Student: What is the target, and where does the binder sit?

Tutor: It is 2-amino-4-hydroxy-6-hydroxymethyldihydropteridine diphosphokinase, a folate biosynthesis enzyme, from a bacterium of the Terrabacteria group. The site consists largely of loops and short strands, with some helix alongside. None of these binders has been made or assayed, so all structures and binding effects are predictions.

Student: The target sequence is: MLTKAYLALGSNIGDRKNYLVQAIEKLRESEHLEVSQVSEFIETLPEGNLAQPKYFNAAVEISTILSHRELFELTLEIEKELGRDSKGNKDPRTIDIDILLYDNHIVSDEDLIIPHPMMHVRDFVLTPLSQIAADVVHPILGDTVASLHSRKSGY

The starting design, a 68-residue minibinder, is: MTEQQRENFRYLERLLEFLLAEGLSERQEREARKYRRKVKRMGAQDLPPEEAEAVLEEVRAFLRKLVQ

Co-folded model of the target and the binder:
Amino acid sequence: MLTKAYLALGSNIGDRKNYLVQAIEKLRESEHLEVSQVSEFIETLPEGNLAQPKYFNAAVEISTILSHRELFELTLEIEKELGRDSKGNKDPRTIDIDILLYDNHIVSDEDLIIPHPMMHVRDFVLTPLSQIAADVVHPILGDTVASLHSRKSGY
Amino acid sequence: MTEQQRENFRYLERLLEFLLAEGLSERQEREARKYRRKVKRMGAQDLPPEEAEAVLEEVRAFLRKLVQ
């Protein structure tokens, strides 16, 4: 069964756009999923720590036969392959890949929370995600991505 | 309570734990700790679905108002 899922990609060291491109290419190499939409790459300020380099961020829509656990393991594999040498500390990252949504499923494992626990408050997630998934509903909050983006971005 | 509501309680407990580890304002931290205790206590009971939904909606309202 094909399941629709949404990923957030971010990079704040090296050739940041190229790391995003390479991550998307790695996703497309998988025989178990198809990349169906990719947002624009958006440059953003680091959350809460202006001493770090700026990020490029994107959102990606996939269709997959992978379970949420298998998809998570794939994201970890891609991060490792693209030289995530930082040991999980606060250092800048070549690539981060987070699962935002896995259809309307709710996952509360010790090492994996879906919907992503911060997605509803992060402009660097909501801005690119709204380009490809405006009408998608957050299964816990009941709001669409567009509604969450408007609330967060309200001027 | 329904099985979907039980899943929602488990998710909200995990989410509130994550938020507390991320660092919140003092007011937000106090509220998050209050709701984490409530979600943990109420989720361990077999509440009538109406009461369970009222608790879930109370926590959703807090999450919607949360800003960085």

How do they meet?

Tutor: The binder's first helix lies along the target from Ile106 to Met118, while its third helix reaches the target's loop around Leu141. Every residue we discuss with a number above 100 belongs to the target, and the rest belong to the binder.

Student: The starting design is our running best. True or false: R64Y changes binding very little.

Tutor: False; predicted binding deteriorates. Arg64, in the third helix, hydrogen-bonds to the target's Leu141 backbone and forms a salt bridge with Asp143. Tyrosine keeps the backbone bond, hydrogen-bonds to Asp143 and packs against Leu141, Asp143 and Arg151. Those additions apparently cannot make up for the missing positive charge.

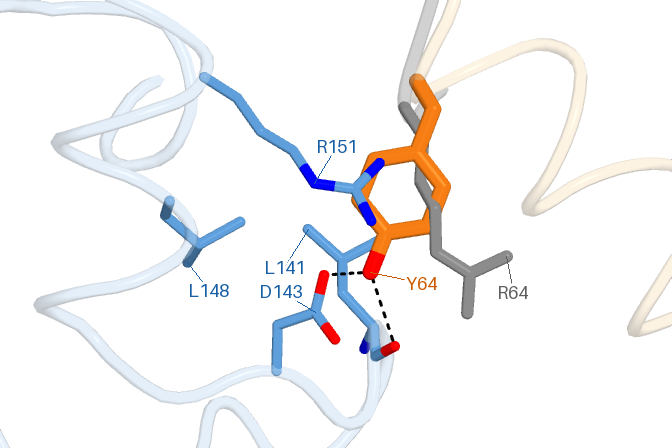
R64Y near Leu141, Asp143 and Arg151, with the old side chain gray, the new one orange and target residues blue. Throughout, dashed lines are the polar contacts of just the one model drawn; the text follows the consensus of the predictions, so the two can differ.

Student: Is R14H a gain-of-affinity mutation?

Tutor: No, it reduces predicted affinity. From the first helix, Arg14 hydrogen-bonds to the target backbone at Asp109 and Glu110 and rests against Glu110 and Ile113. Histidine trades all this for packing and hydrogen bonds at Ser108. Although the binder's Leu63 backbone gains a bond to His120, the shorter, mostly neutral histidine seems a poor match for this acidic stretch.

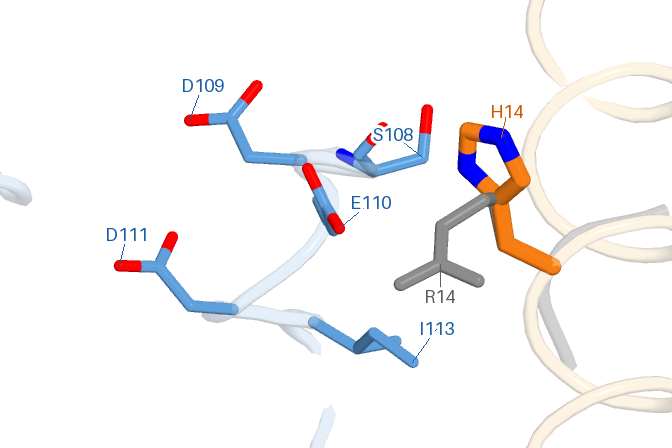
R14H with the target's Ser108, Asp109, Glu110 and Ile113.

Student: Could Y11E give the binder a tighter hold?

Tutor: No, the modelled hold is far looser. Tyr11, in the first helix, nestles among the target's Ile106, Ile113, Ile114, Pro115 and Ile140 and hydrogen-bonds to the Pro115 backbone. With glutamate, no reliable placement emerges. Losing the ring and bringing a charge into such greasy surroundings could both hurt.

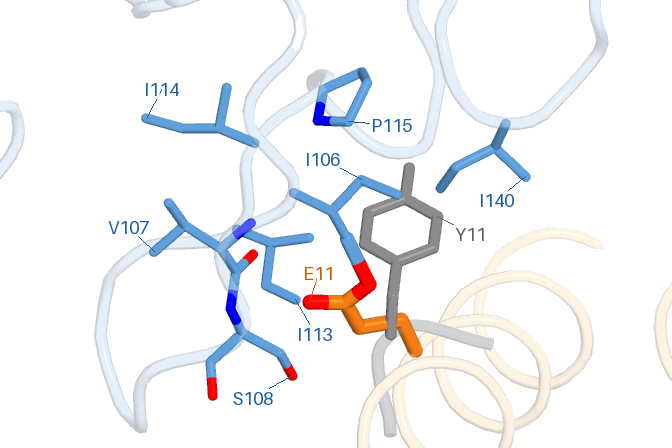
Y11E with the target's Ile106, Ile113, Ile114, Pro115 and Ile140.

Student: Following R64Q, how does the binder compare with the running best?

Tutor: It is predicted to bind worse. Glutamine preserves the bond to the Leu141 backbone but cannot form the Asp143 salt bridge, and the binder's Arg14 also stops packing against Glu110. Both neutral replacements fall short, which suggests that the charge at position 64 matters.

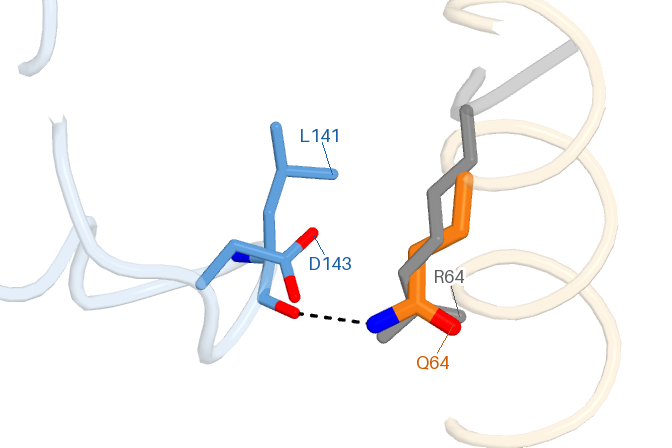
R64Q beside the target's Leu141 and Asp143.

Student: Is Y11S tolerated without loss of affinity?

Tutor: No, a great deal of computed affinity is lost. The binder's position is again uncertain, so there are no new contacts to trust. Serine has a hydroxyl, but is probably too short to deliver it to Pro115 or to fill the space among the isoleucines.

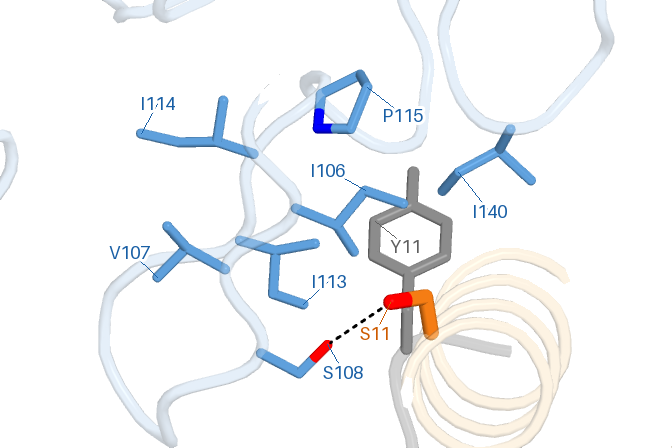
Y11S with the target's Ile106, Ile113, Pro115 and Ile140.

Student: True or false: compared with the running best, V67G makes little difference to binding.

Tutor: False; predicted binding improves. Val67, at the end of the third helix, has no consistent contact with the target, and glycine only grazes His120, Val121 and Lys152. Removing the branched side chain may let this end settle better, but the contacts offer no clear explanation. V67G joins the running best.

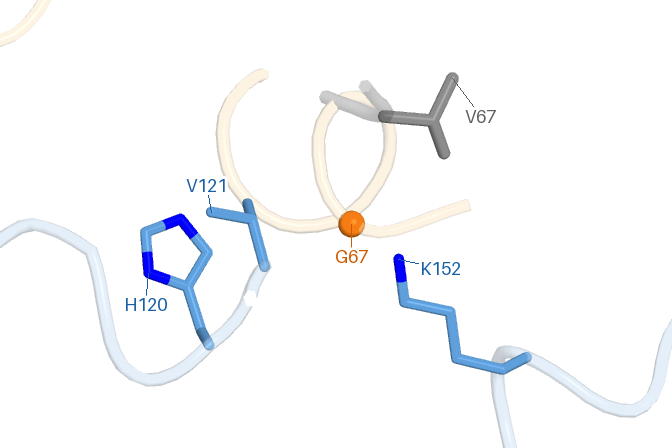
V67G near the target's His120, Val121 and Lys152.

Student: Does N8K bring a gain in affinity?

Tutor: Yes, predicted affinity improves. Asn8, in the first helix, touches the target's Ile140, whereas lysine packs against both Ile140 and Ile106. No salt bridge appears, so the benefit probably comes from its long hydrocarbon stem covering the isoleucines. The running best now carries V67G and N8K.

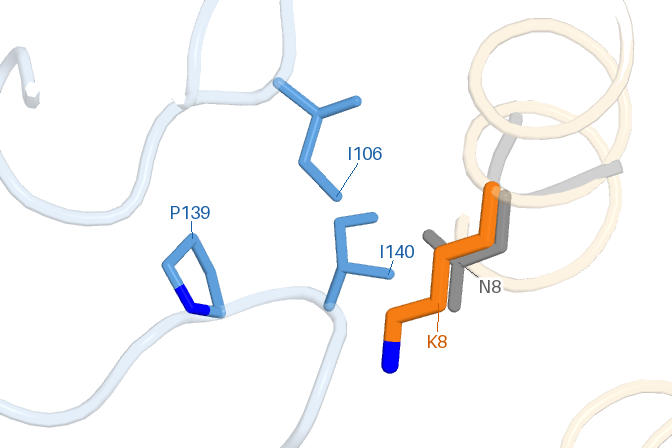
N8K with the target's Ile106, Pro139 and Ile140.

Student: Could Y11A tighten the binder's hold?

Tutor: No, a much looser hold is expected. Of tyrosine's partners, alanine keeps only Ile140. The binder's Leu12 picks up contact with Ile140, but Lys8 loses it, and Arg14 gives up a bond it has been making to the Ser108 backbone. The ring seems to help seat its neighbours too.

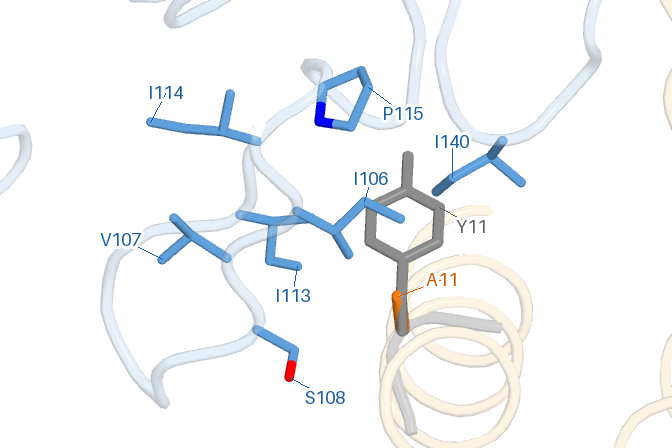
Y11A with the target's Ser108, Ile113, Pro115 and Ile140.

Student: How does the binder compare with the running best after Y11F?

Tutor: It binds worse in the prediction, though the drop is smaller than with glutamate, serine or alanine. Phenylalanine packs against all the same target residues but lacks the hydroxyl that bonds to the Pro115 backbone. This comparison suggests that the ring does much of the work and the hydrogen bond adds to it.

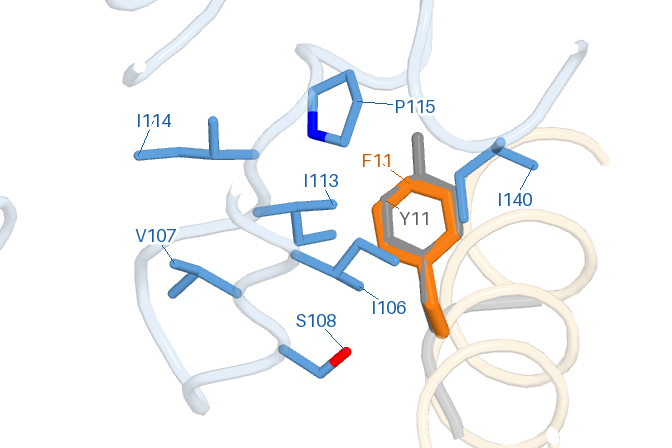
Y11F with the target's Ile106, Ile113, Ile114, Pro115 and Ile140.

Student: Can the binder take Y11L without losing affinity?

Tutor: No, predicted affinity falls sharply. Tyrosine's well-defined fit gives way to a complex that cannot be modelled dependably. Since leucine is hydrophobic too, greasiness alone appears insufficient; the site probably needs the length and flat face of an aromatic side chain.

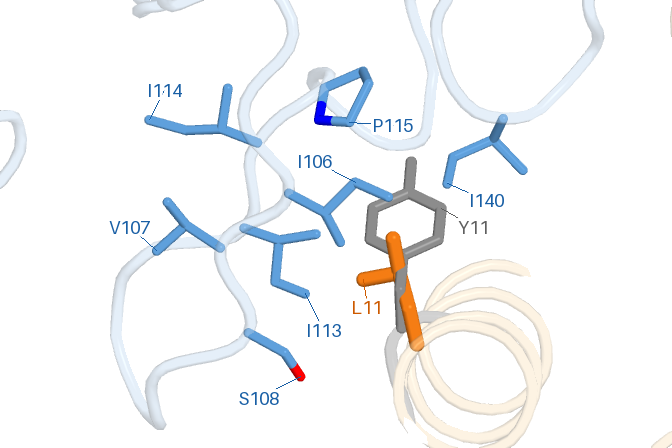
Y11L with the target's Ile106, Ile113, Pro115 and Ile140.

Student: True or false: F18V changes binding to the target very little.

Tutor: True, as predicted. Phe18, further along the first helix, covers the target's Ile113, Pro117 and Met118. Valine loses Ile113 but retains the other two, and the binder's Glu22 gains contact with Met118. A smaller hydrophobic group seems adequate here. With no advantage from the change, Phe18 stays.

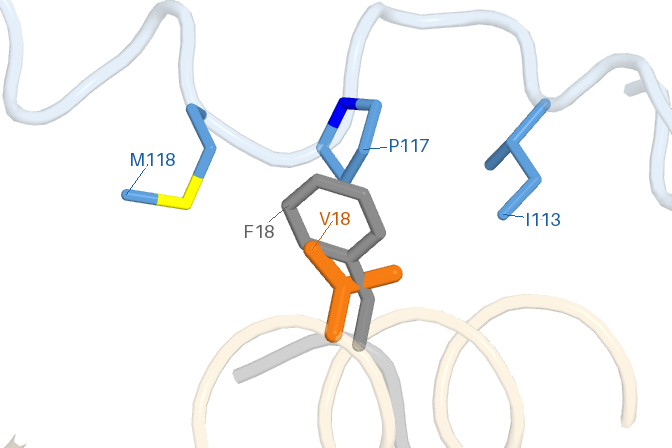
F18V beside the target's Ile113, Pro117 and Met118.

Student: With V67G and N8K in place, is R14H a gain-of-affinity mutation?

Tutor: No, computed affinity falls again. Here Arg14 bonds to the backbone of Ser108, Asp109 and Glu110 and packs against Ser108, Glu110 and Ile113. Histidine keeps only the Ser108 interactions. Seeing this in both backgrounds strengthens the case for arginine's reach and its ability to donate several hydrogen bonds.

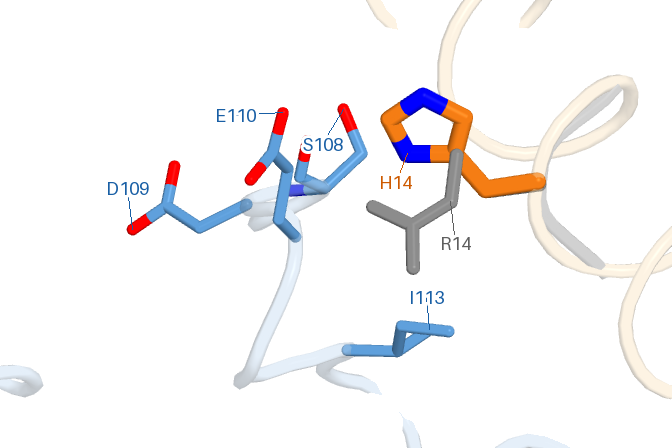
R14H with the target's Ser108, Asp109, Glu110 and Ile113.

Student: Could E7L give a tighter hold on the target?

Tutor: No, the modelled hold stays similar. Glu7, early in the first helix, rests against Ile106, while leucine only brushes it. Elsewhere in the binder, Glu22 gains contact with Met118 and Arg14 loses its packing against Glu110. Extra hydrophobicity probably buys little without a close fit, and Glu7 remains.

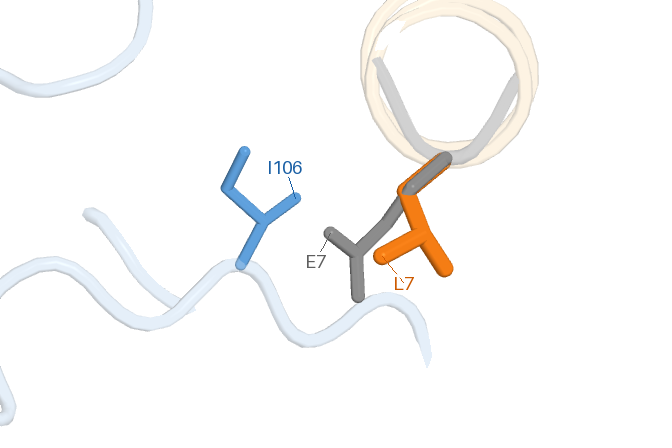
E7L beside the target's Ile106.

Student: Following Q68E, how does binding compare with the running best?

Tutor: It is predicted to be comparable. Gln68, the binder's last residue, hardly meets the target's Arg151. Glutamate packs against it, but no salt bridge forms despite the opposite charges, and Arg14 loses its bond to the Ser108 backbone. The mutation is not kept.

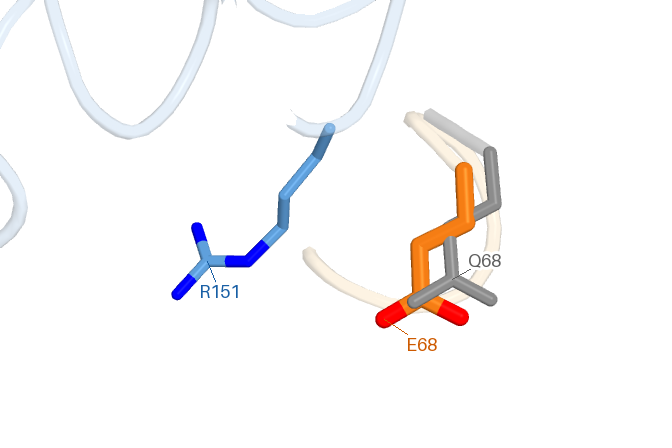
Q68E beside the target's Arg151.

Student: Is L15Q tolerated without loss of affinity?

Tutor: Yes, and predicted affinity even improves. Leu15, in the first helix, packs against Pro117. Glutamine preserves that contact and adds a hydrogen bond to the Pro117 backbone, plausibly satisfying a carbonyl that leucine can only cover. The binder's Glu22 also gains contact with Met118, and its Leu63 backbone bonds to His120. L15Q joins V67G and N8K in the running best.

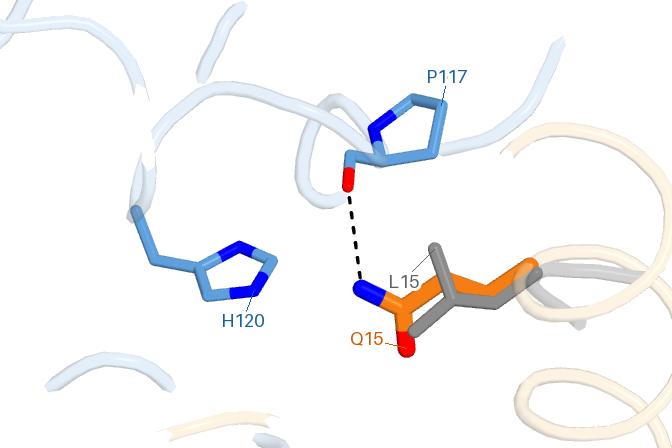
L15Q with the target's Pro117 and His120.

Student: True or false: L63F leaves binding nearly unchanged.

Tutor: False; modelled binding deteriorates greatly. Leu63, in the third helix, packs against Leu141 while its backbone bonds to His120. Phenylalanine loses both interactions and leans on His120 instead. The binder's Arg60 gains packing against Ile140, but Arg64 loses its packing against Asp143, and Glu22 leaves Met118. The ring is probably too bulky for this spot.

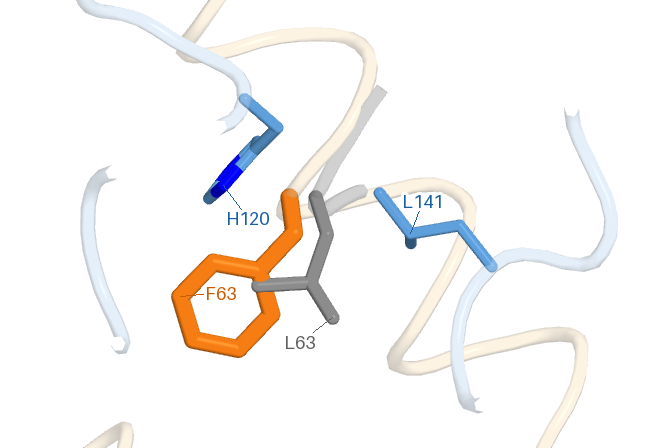
L63F with the target's His120 and Leu141.

Student: Is R10A a gain-of-affinity mutation?

Tutor: No, predicted affinity is essentially unchanged. Arg10, in the first helix, only skims the target's Ser108, and so does alanine. Unlike Arg14, this arginine seems to contribute little to the interface. The running best keeps it.

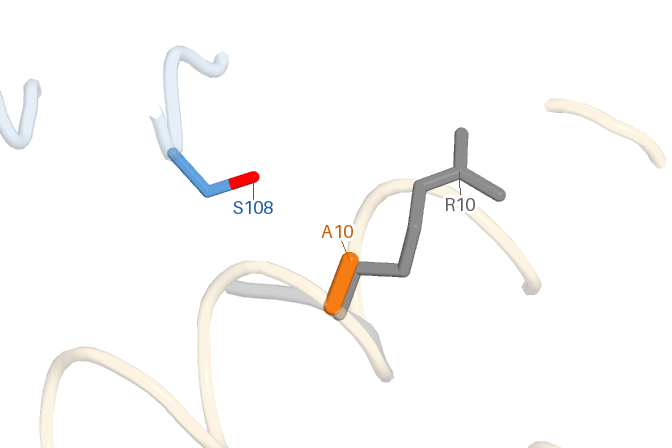
R10A near the target's Ser108.

Student: Could G67P strengthen the binder's grip?

Tutor: No, the expected grip is similar. Like glycine, proline makes only glancing contact with Val121 and Lys152, and it leaves His120. The binder's Glu22 swaps Met118 for a salt bridge with Arg122, its Leu66 backbone bonds to Lys152, and Gln68 meets Val121, while Arg64 loses packing against Asp143. These shifts may cancel out. Since rigid proline does about as well, glycine's flexibility is unlikely to explain its earlier benefit. Gly67 stays.

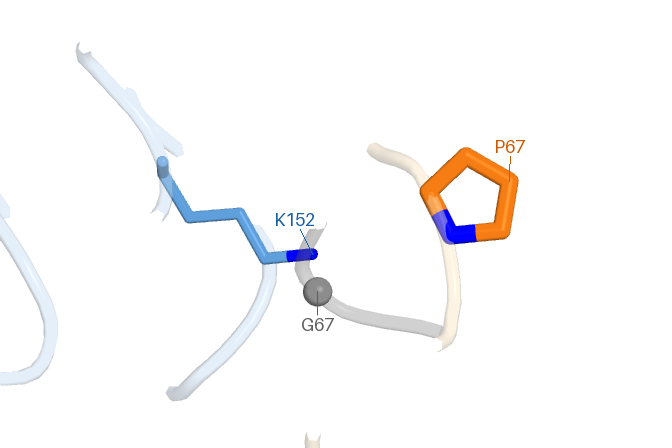
G67P near the target's Lys152, with the old binder laid onto the new pose.

Student: After L12M, how does the binder compare with the running best?

Tutor: It binds comparably in the prediction. Leu12, in the first helix, and its methionine replacement both sit at the fringe of Ile140, and the binder's Glu22 loses contact with Met118. The more flexible side chain apparently finds nothing extra to hold, so Leu12 remains.

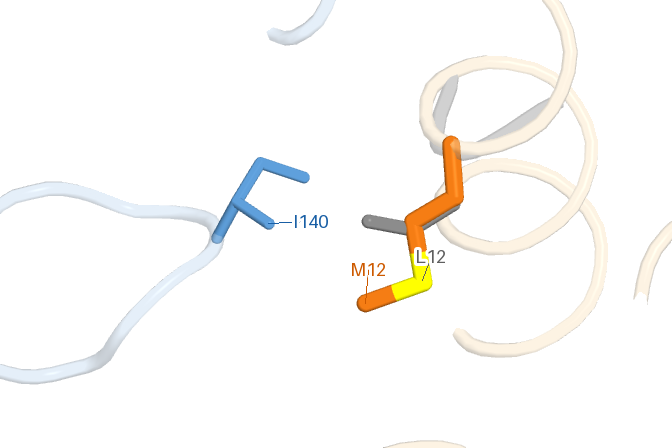
L12M near the target's Ile140.

Student: Which design is best overall?

Tutor: The one carrying N8K, L15Q and V67G, which has a confidently modelled interface and is predicted to bind far better than the start. Its sequence is: MTEQQREKFRYLERQLEFLLAEGLSERQEREARKYRRKVKRMGAQDLPPEEAEAVLEEVRAFLRKLGQ

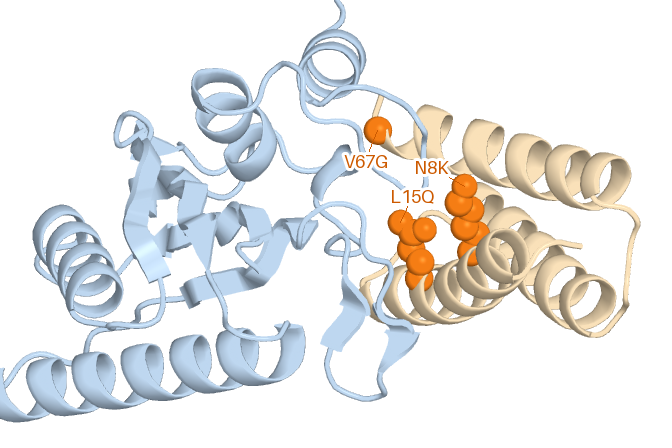
The whole final complex, target pale blue and binder pale orange, with side chains that differ from the start as orange spheres.

Student: What does this target want from a binder?

Tutor: On the first helix, the predictions favor tyrosine at position 11, with its ring among the target's isoleucines and its hydroxyl at the Pro115 backbone. They also favor a long lysine at 8 across Ile106 and Ile140, arginine at 14 reaching the backbone of Asp109 and Glu110, and glutamine at 15 both packing against and bonding to Pro117. Position 18 accepts phenylalanine or valine over Pro117 and Met118.

On the third helix, they favor leucine at 63 against Leu141, a positive arginine at 64 paired with Asp143, and glycine or proline at 67. The binder's Leu19, Glu22 and Arg60 also contact the target, but no step tests them, and the mutations at 7, 10, 12 and 68 make little difference.

The changes to avoid, on these predictions, are above all a nonaromatic residue at 11 or a bulky ring at 63, followed by removing the Tyr11 hydroxyl, shortening Arg14 to histidine or neutralizing Arg64.